# Fitting a minibinder to a BlaI/MecI/CopY family regulator

How does a small helical protein grip a surface where oily side chains sit among acidic ones? It has to cover the nonpolar parts while leaving nearby carboxylates with water or a suitable partner. That is the problem at this site on a BlaI/MecI/CopY family transcriptional regulator from Holdemanella. All structures and binding outcomes here are computer predictions, not measurements.

The target sequence: MLKLYWVIIMIQLTKKERSVMDILWDSPIEMSASEIRETSNEELSIYTIQQALRHLLEIRFIEVYDIAFNNKSSTRKYKPLVSQAEYVDSFINNDTRLQLASNFVNNTDDLEELGKLQKLIEKKLRALK

The starting binder, 63 residues long: DEEELEDLKKFLLAIFLLIGYFLSPEKDEKILREAIRIYHKIKNPKLKKEFRKIFSILKAASQ

Computed backbone of the complex, before any changes:
Amino acid sequence: MLKLYWVIIMIQLTKKERSVMDILWDSPIEMSASEIRETSNEELSIYTIQQALRHLLEIRFIEVYDIAFNNKSSTRKYKPLVSQAEYVDSFINNDTRLQLASNFVNNTDDLEELGKLQKLIEKKLRALK
Amino acid sequence: DEEELEDLKKFLLAIFLLIGYFLSPEKDEKILREAIRIYHKIKNPKLKKEFRKIFSILKAASQ
């Protein structure tokens, strides 16, 4: 975990790689290169997307998600290995992190989300004593 | 308003397909993928968030 965090800090994504990651981070399921292209409104060529995917695999930002049993086409699917929160976290300091958390709390009307955050804080406080 | 109506139509269609997928004993992945394709075309972030919540609930209920 700590070594992966160091790799994330040293890596800046290109605009094309950021576009691919943004699509994958927003998707509730894994996606193929063709699905990513369709979601981008075909603004990126399939070759550009596959090149981005190859590098993202190499730097371990994504992984191949293979359900070979149920996949008749054997088309590769990809899912994020690095979350969007982890990526953003690598560029910001502690004061900014606290501001973002405060902004989230102040702007959300969702009691369920607030309850989840409260439980996470309580769990962490118990662990730290 | 007309953009909002189109987003709502997409949201309802995507939810309908998603429910059909989870209720079907055969679990046809093509239906799931179509629902997700439509989901990605929704522009309203609140509707996309609601879709993700419903997806999570249905997935948990189907296990």

The site centers on the target's loop from Ser27 to Met31, with acidic residues around it. The binder meets it with helices 2 and 3. Each trial makes one or more swaps in the current lead, the best design so far, and is compared with it.

## Helix 2 and the target's loop

The binder's His40 hydrogen-bonds to the target's Ser27 and rests against Ser27, Met31 and Thr39. True or false: H40S is predicted to bind less tightly than the starting design?

True, and by a wide margin. No reliable bound arrangement emerges, so there are no new contacts to read. Serine is probably too short to fill the space the ring occupies. The starting design remains the current lead.

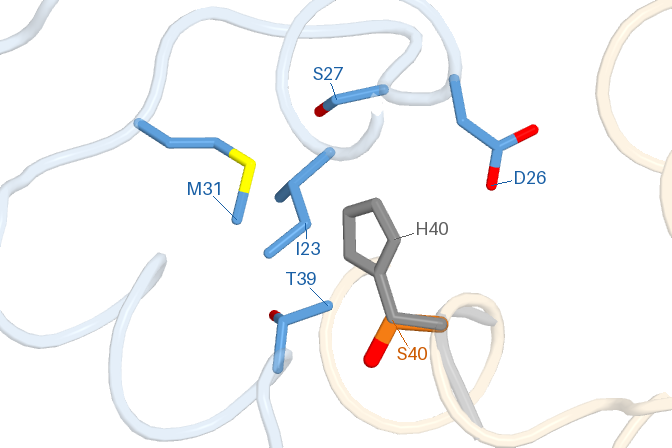
H40S overlaid on the earlier pose near the target's Ser27, Met31 and Thr39, with the old side chain gray, the new one orange and target residues blue. Dashes in these pictures mark polar contacts in a single prediction; the discussion ignores those that don't recur across predictions.

The binder's Arg37 lies against the target's Glu38 and forms a salt bridge with it, while its Lys53 pairs with the target's Asp110. What is R37N/K53P likely to do to binding?

Likely diminish it, and the variant finds no convincing placement. Two positive charges that face acids are gone, and proline may distort helix 3. Either swap could be responsible.

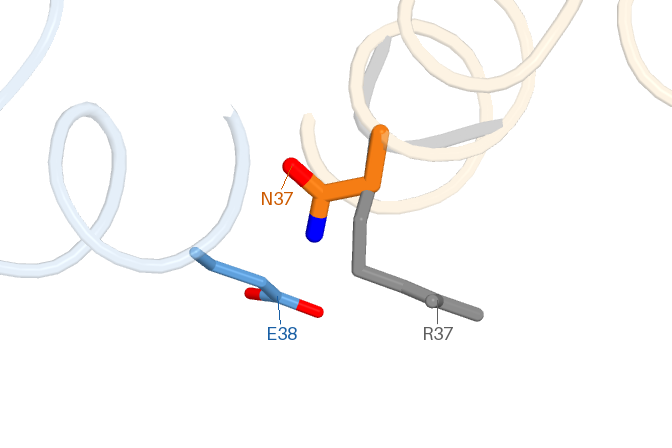
R37N overlaid on the earlier pose, beside the target's Glu38.

The binder's Glu29 sits near a like charge, the target's Glu30. Its Arg33 bridges to Glu30 and Glu35, hydrogen-bonds to the Glu30 backbone and touches Ile29 and the similarly charged Lys77. Its Ile36 lies on Pro28 and Ile29. Assume E29L/R33Q/I36F is introduced. Is binding predicted to drop?

Yes, steeply, and the pose becomes uncertain. Any relief from charge repulsion seems outweighed, perhaps because glutamine cannot form arginine's salt bridges or because phenylalanine crowds the loop.

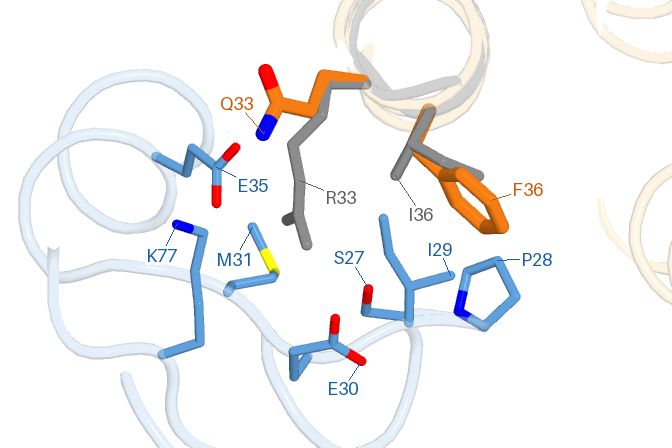
R33Q and I36F overlaid on the earlier pose, with the target's Pro28, Ile29, Glu30, Glu35 and Lys77.

Does I36L/R52H give the target a stronger predicted partner? It changes the binder's Ile36, on the target's Pro28 and Ile29, and its Arg52, which forms a salt bridge with the target's Asp26.

No, a far weaker one, without a dependable pose. Leucine branches differently from isoleucine, and histidine is shorter than arginine and usually neutral. The trial cannot separate the two effects.

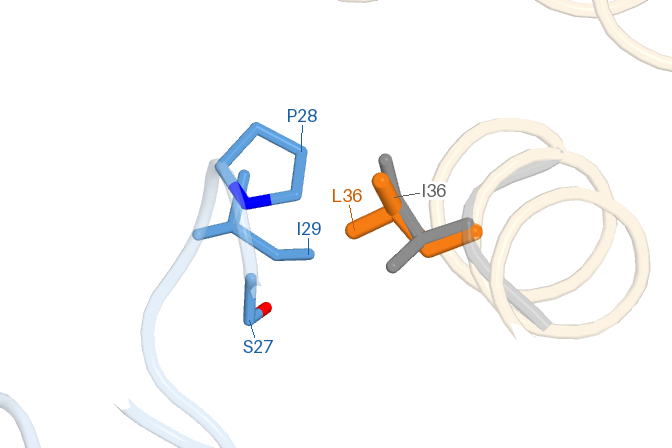
I36L overlaid on the earlier pose, by the target's Ser27, Pro28 and Ile29.

I36V/S56D trims that same isoleucine over the target's Pro28 and Ile29 and replaces the binder's Ser56, which has no lasting target contact. Is this variant predicted to be a poorer binder?

No, a better one, and it becomes the current lead. Val36 keeps both contacts, and Asp56 makes none. The binder's Arg52 trades its salt bridge for a hydrogen bond to the Asp26 backbone and contact with Pro28. The helices may settle more comfortably around the loop, though neither swap can be credited alone.

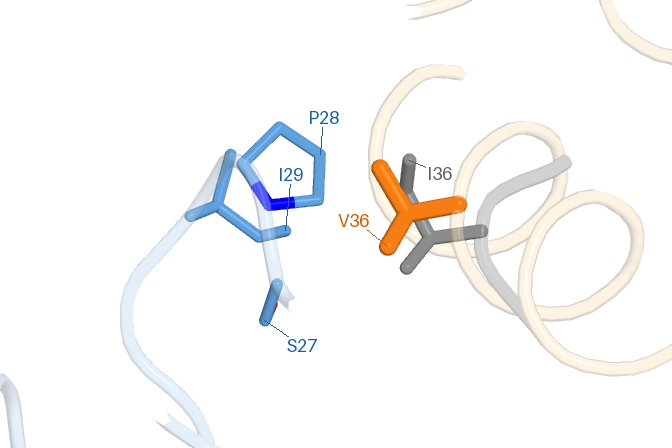
I36V beside the target's Ser27, Pro28 and Ile29.

## Helix 1 and the two contact helices

The binder's Ile19, in helix 1, makes no regular contact with the target. True or false: I19N is predicted to bind less tightly than the current lead?

True, so it is set aside. Asn19 does not reach the target either, and the contacts offer no explanation.

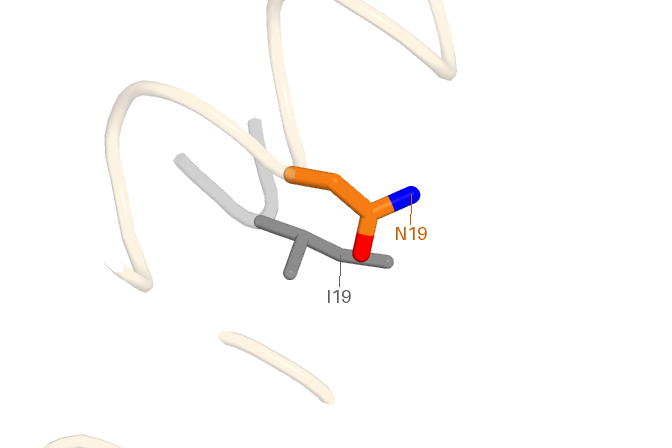
I19N, with no target residue close enough to draw.

In the current lead, His40 rests on the target's Ser27, Met31 and Thr39, and Arg52 holds the target's Asp26 backbone and Pro28. What is H40N/R52L likely to do to binding?

Likely diminish it greatly, with no trustworthy pose to inspect. Asparagine, like serine, is small and polar and may leave the space at position 40 underfilled. Leucine's side chain also cannot donate a hydrogen bond as arginine's does.

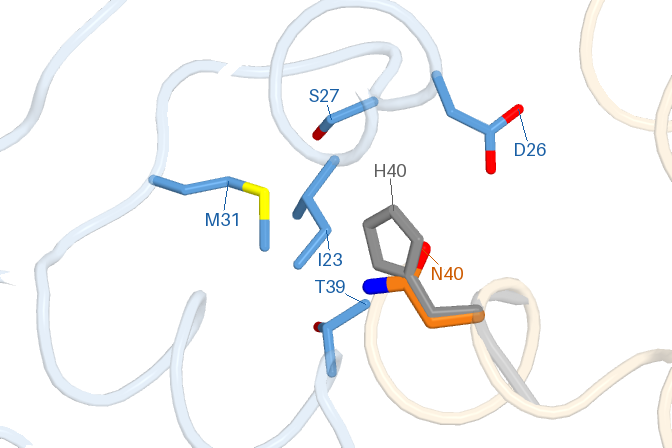
H40N overlaid on the earlier pose, among the target's Ile23, Asp26, Ser27, Met31 and Thr39.

The binder's Arg33 pairs with the target's Glu30 and Glu35, its Val36 covers Pro28 and Ile29, and its Phe51 just grazes Pro28. Assume R33F/V36A/F51M is introduced. Is binding predicted to drop?

Yes, sharply, and the complex is no longer well defined. Phenylalanine offers the glutamates no countercharge, and alanine offers the loop less surface. Both are plausible causes, as is altered packing around Met51.

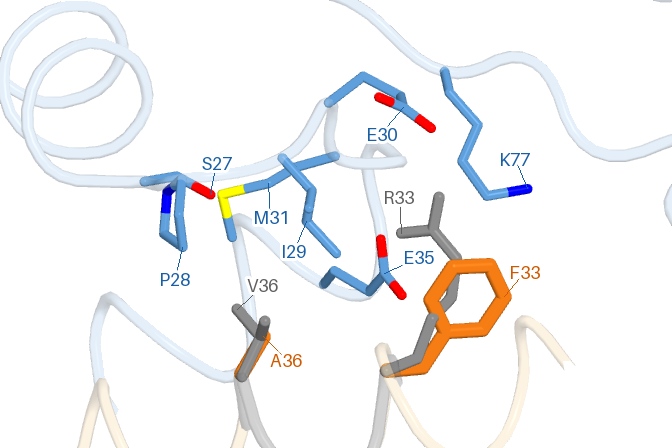
R33F and V36A overlaid on the earlier pose, near the target's Pro28, Ile29, Glu30 and Glu35.

Does R37P/F51L/K53N make a stronger predicted partner than the current lead? The binder's Arg37 pairs with the target's Glu38, its Phe51 brushes Pro28, and its Lys53 here bridges to both Asp110 and Glu112.

No, a much weaker one that cannot be placed with confidence. As with R37N/K53P, two positive charges vanish and a proline enters a helix, so lost ion pairs and a disturbed backbone are both suspects.

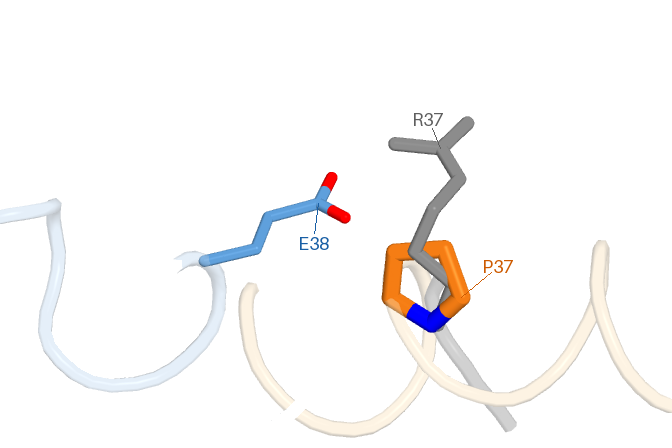
R37P overlaid on the earlier pose, next to the target's Glu38.

## Position 40 and the binder's outlying residues

L12D/H40M/E50K replaces the binder's His40, against the target's Ser27, Met31 and Thr39, along with Leu12 and Glu50, which have no consistent target contacts. Is this variant predicted to be a poorer binder?

No, it is predicted to be a better one, and all three swaps enter the current lead. Met40 keeps those three neighbors and adds the target's Ile23 and Asp26, while Asp12 and Lys50 stay clear of the target. A long, flexible, nonpolar chain plausibly fills this spot more fully, which fits the predicted losses with serine and asparagine. The other two swaps may still contribute.

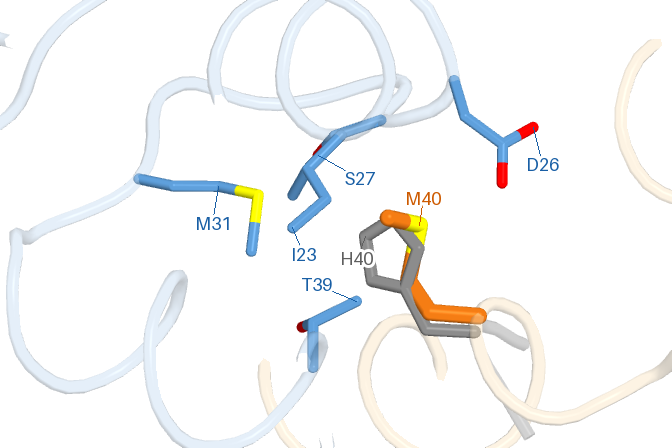
H40M among the target's Ile23, Asp26, Ser27, Met31 and Thr39.

The binder's Ile19 still has no steady target contact. True or false: on this new background, I19N is predicted to bind less tightly than the current lead?

False. It is predicted to bind more tightly and is carried forward. Asn19 again touches nothing on the target, so the contacts do not explain the reversal. A swap's predicted effect can evidently depend on the rest of the sequence.

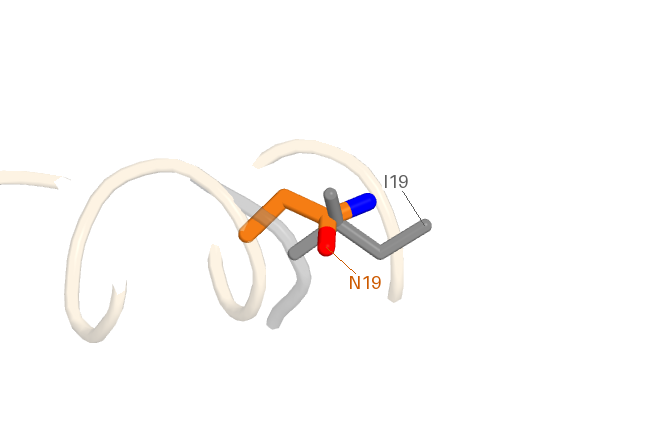
I19N, with no target residue in drawing range.

The binder's Leu5 in helix 1, Asp28 in a loop and Ala60 in helix 3 all lack stable target contacts. What is L5I/D28K/A60E likely to do to binding?

Likely diminish it a great deal. The new residues do not engage the target either, but the interface shifts. The binder's Tyr39 loses its hydrogen bond to the Asp26 backbone, and Met40 loses touch with Met31. Its Lys49 gains packing against Glu113, and its Glu29 no longer sits close to Glu30. The swaps may act indirectly, through the way the binder's helices sit.

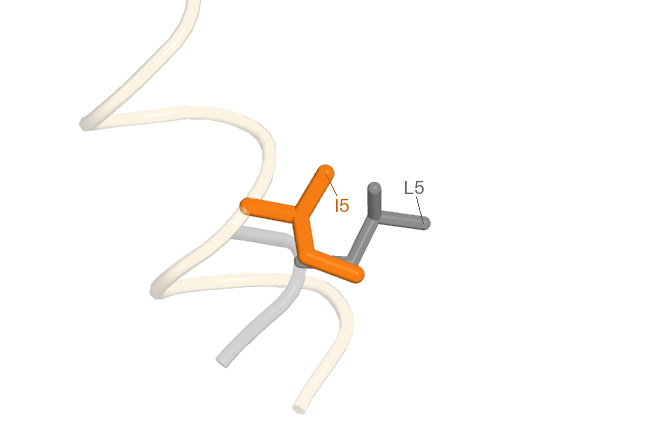
L5I, with the earlier binder overlaid on the new pose and no target residue near enough to draw.

The binder's Ile15 is another helix 1 residue without a steady target contact. Assume I15V is introduced. Is binding predicted to drop?

No, it is predicted to stay about level, and the current lead is kept. Val15 is also out of contact, and losing one carbon here seems to matter little.

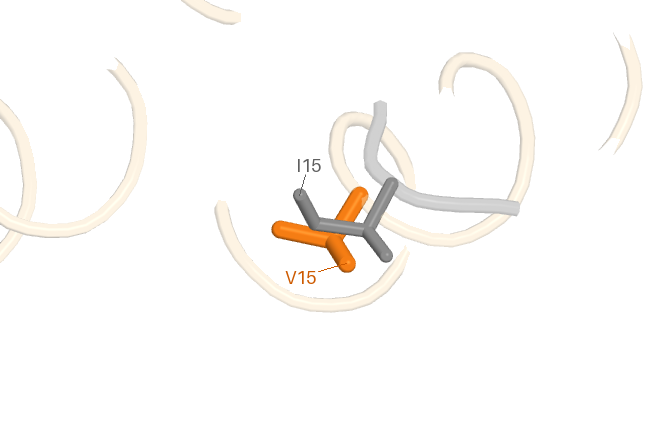
I15V, with no target residue close enough to show.

## The loop and its acidic rim

The binder's Arg37 pairs with the target's Glu38, its Lys49 pairs with Asp110 and Glu113, and its Arg52 holds the Asp26 backbone and Pro28. Does R37K/K49R/R52Q give the target a stronger predicted partner?

No, a far weaker one, with no credible pose. The first two swaps preserve charge, which casts some suspicion on R52Q. Yet lysine and arginine differ in reach and hydrogen-bonding geometry, so none of the three is cleared.

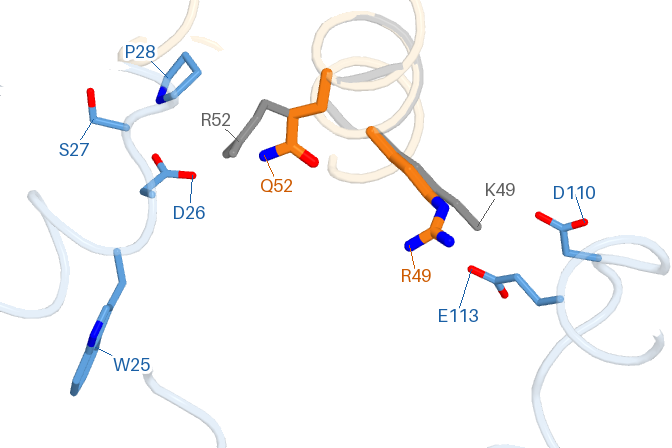
R52Q and K49R overlaid on the earlier pose, with the target's Asp26, Pro28, Asp110 and Glu113.

R52Y/F55L changes the binder's Arg52, on the target's Asp26 backbone and Pro28, and its Phe55, which covers Pro28 and Ile29. Is this variant predicted to be a poorer binder?

Yes, a poorer one. Tyr52 reproduces both of arginine's contacts, but Leu55 reaches only Pro28, and the binder's Tyr39 loses its hydrogen bond to the Asp26 backbone. Thinner coverage of the loop may be the cost, though the missing positive charge could matter too.

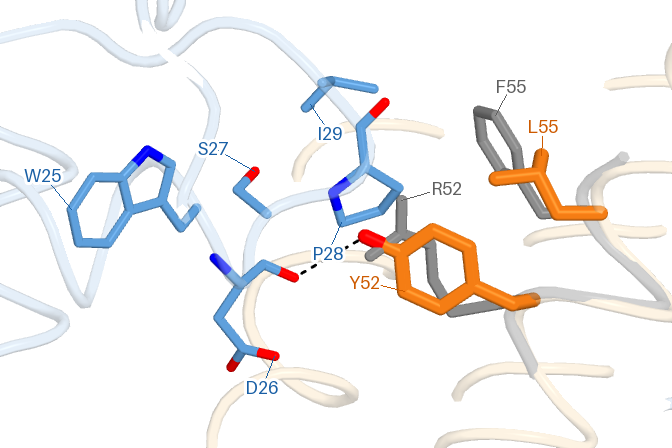
R52Y and F55L beside the target's Asp26, Pro28 and Ile29.

The binder's Arg33 bridges to the target's Glu30 and Glu35, hydrogen-bonds to the Glu30 backbone and lies against Ile29 and Lys77. True or false: R33H is predicted to bind less tightly than the current lead?

True, far less tightly. His33 only touches and hydrogen-bonds to Glu35. The binder's Leu32 picks up contact with Ile29, but its Arg37 stops packing against Glu38 and its Glu29 leaves the vicinity of Glu30. This lone swap suggests that spanning both glutamates takes arginine's length and charge, consistent with the variants carrying glutamine or phenylalanine here.

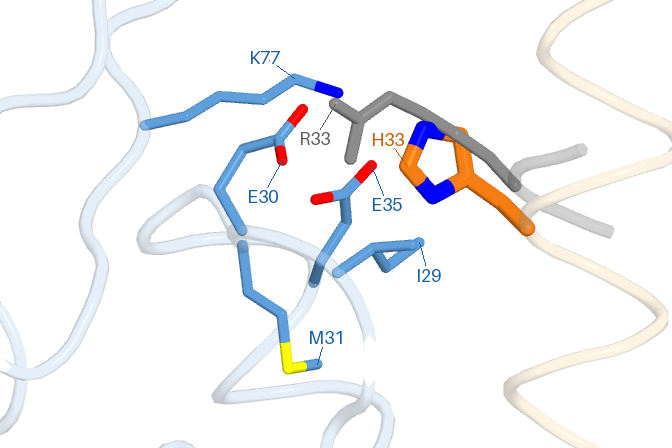
R33H with the target's Ile29, Glu30, Met31, Glu35 and Lys77.

## The interface as a whole

Which design comes out best? It is the one carrying L12D/I19N/I36V/H40M/E50K/S56D, predicted to bind far better than the start and modelled with a confident interface.

Its sequence: DEEELEDLKKFDLAIFLLNGYFLSPEKDEKILREAVRIYMKIKNPKLKKKFRKIFDILKAASQ

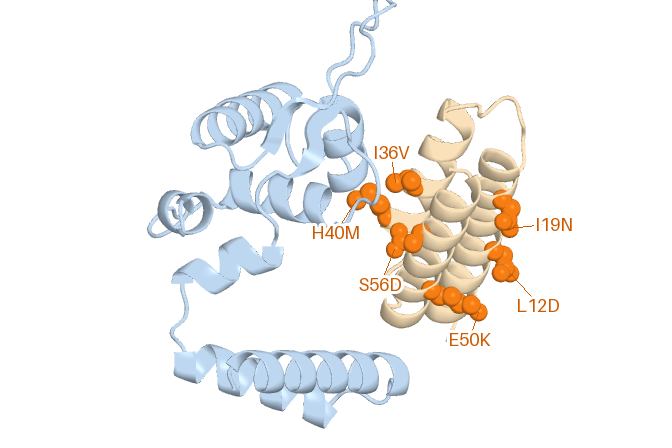
The whole final complex, with the target pale blue, the binder pale orange and side chains that differ from the start as orange spheres.

What does this target want from a binder? The predictions favor close nonpolar cover for its loop: a compact valine at binder position 36 and phenylalanine at 55 over Pro28 and Ile29, with methionine at 40 reaching Ile23, Met31 and Thr39. The binder's Tyr39 and Arg52 flank Pro28 and hydrogen-bond to the Asp26 backbone.

Around that center, they favor long, positive side chains. The clearest case is the binder's Arg33, spanning the target's Glu30 and Glu35. The best design also pairs its Arg37 with Glu38, Lys48 with Asp26, Lys49 with Asp110 and Glu113, and Lys53 with Asp110, though none of these is tested alone.

The predictions disfavor shortening or neutralizing Arg33 and putting small polar residues at 40. With less certainty, since the swaps come in groups, they also disfavor replacing Arg52, putting alanine, leucine or phenylalanine at 36, and placing proline in the contact helices. Positions away from the target can move predicted binding in either direction, so swaps there need checking in the design that will carry them.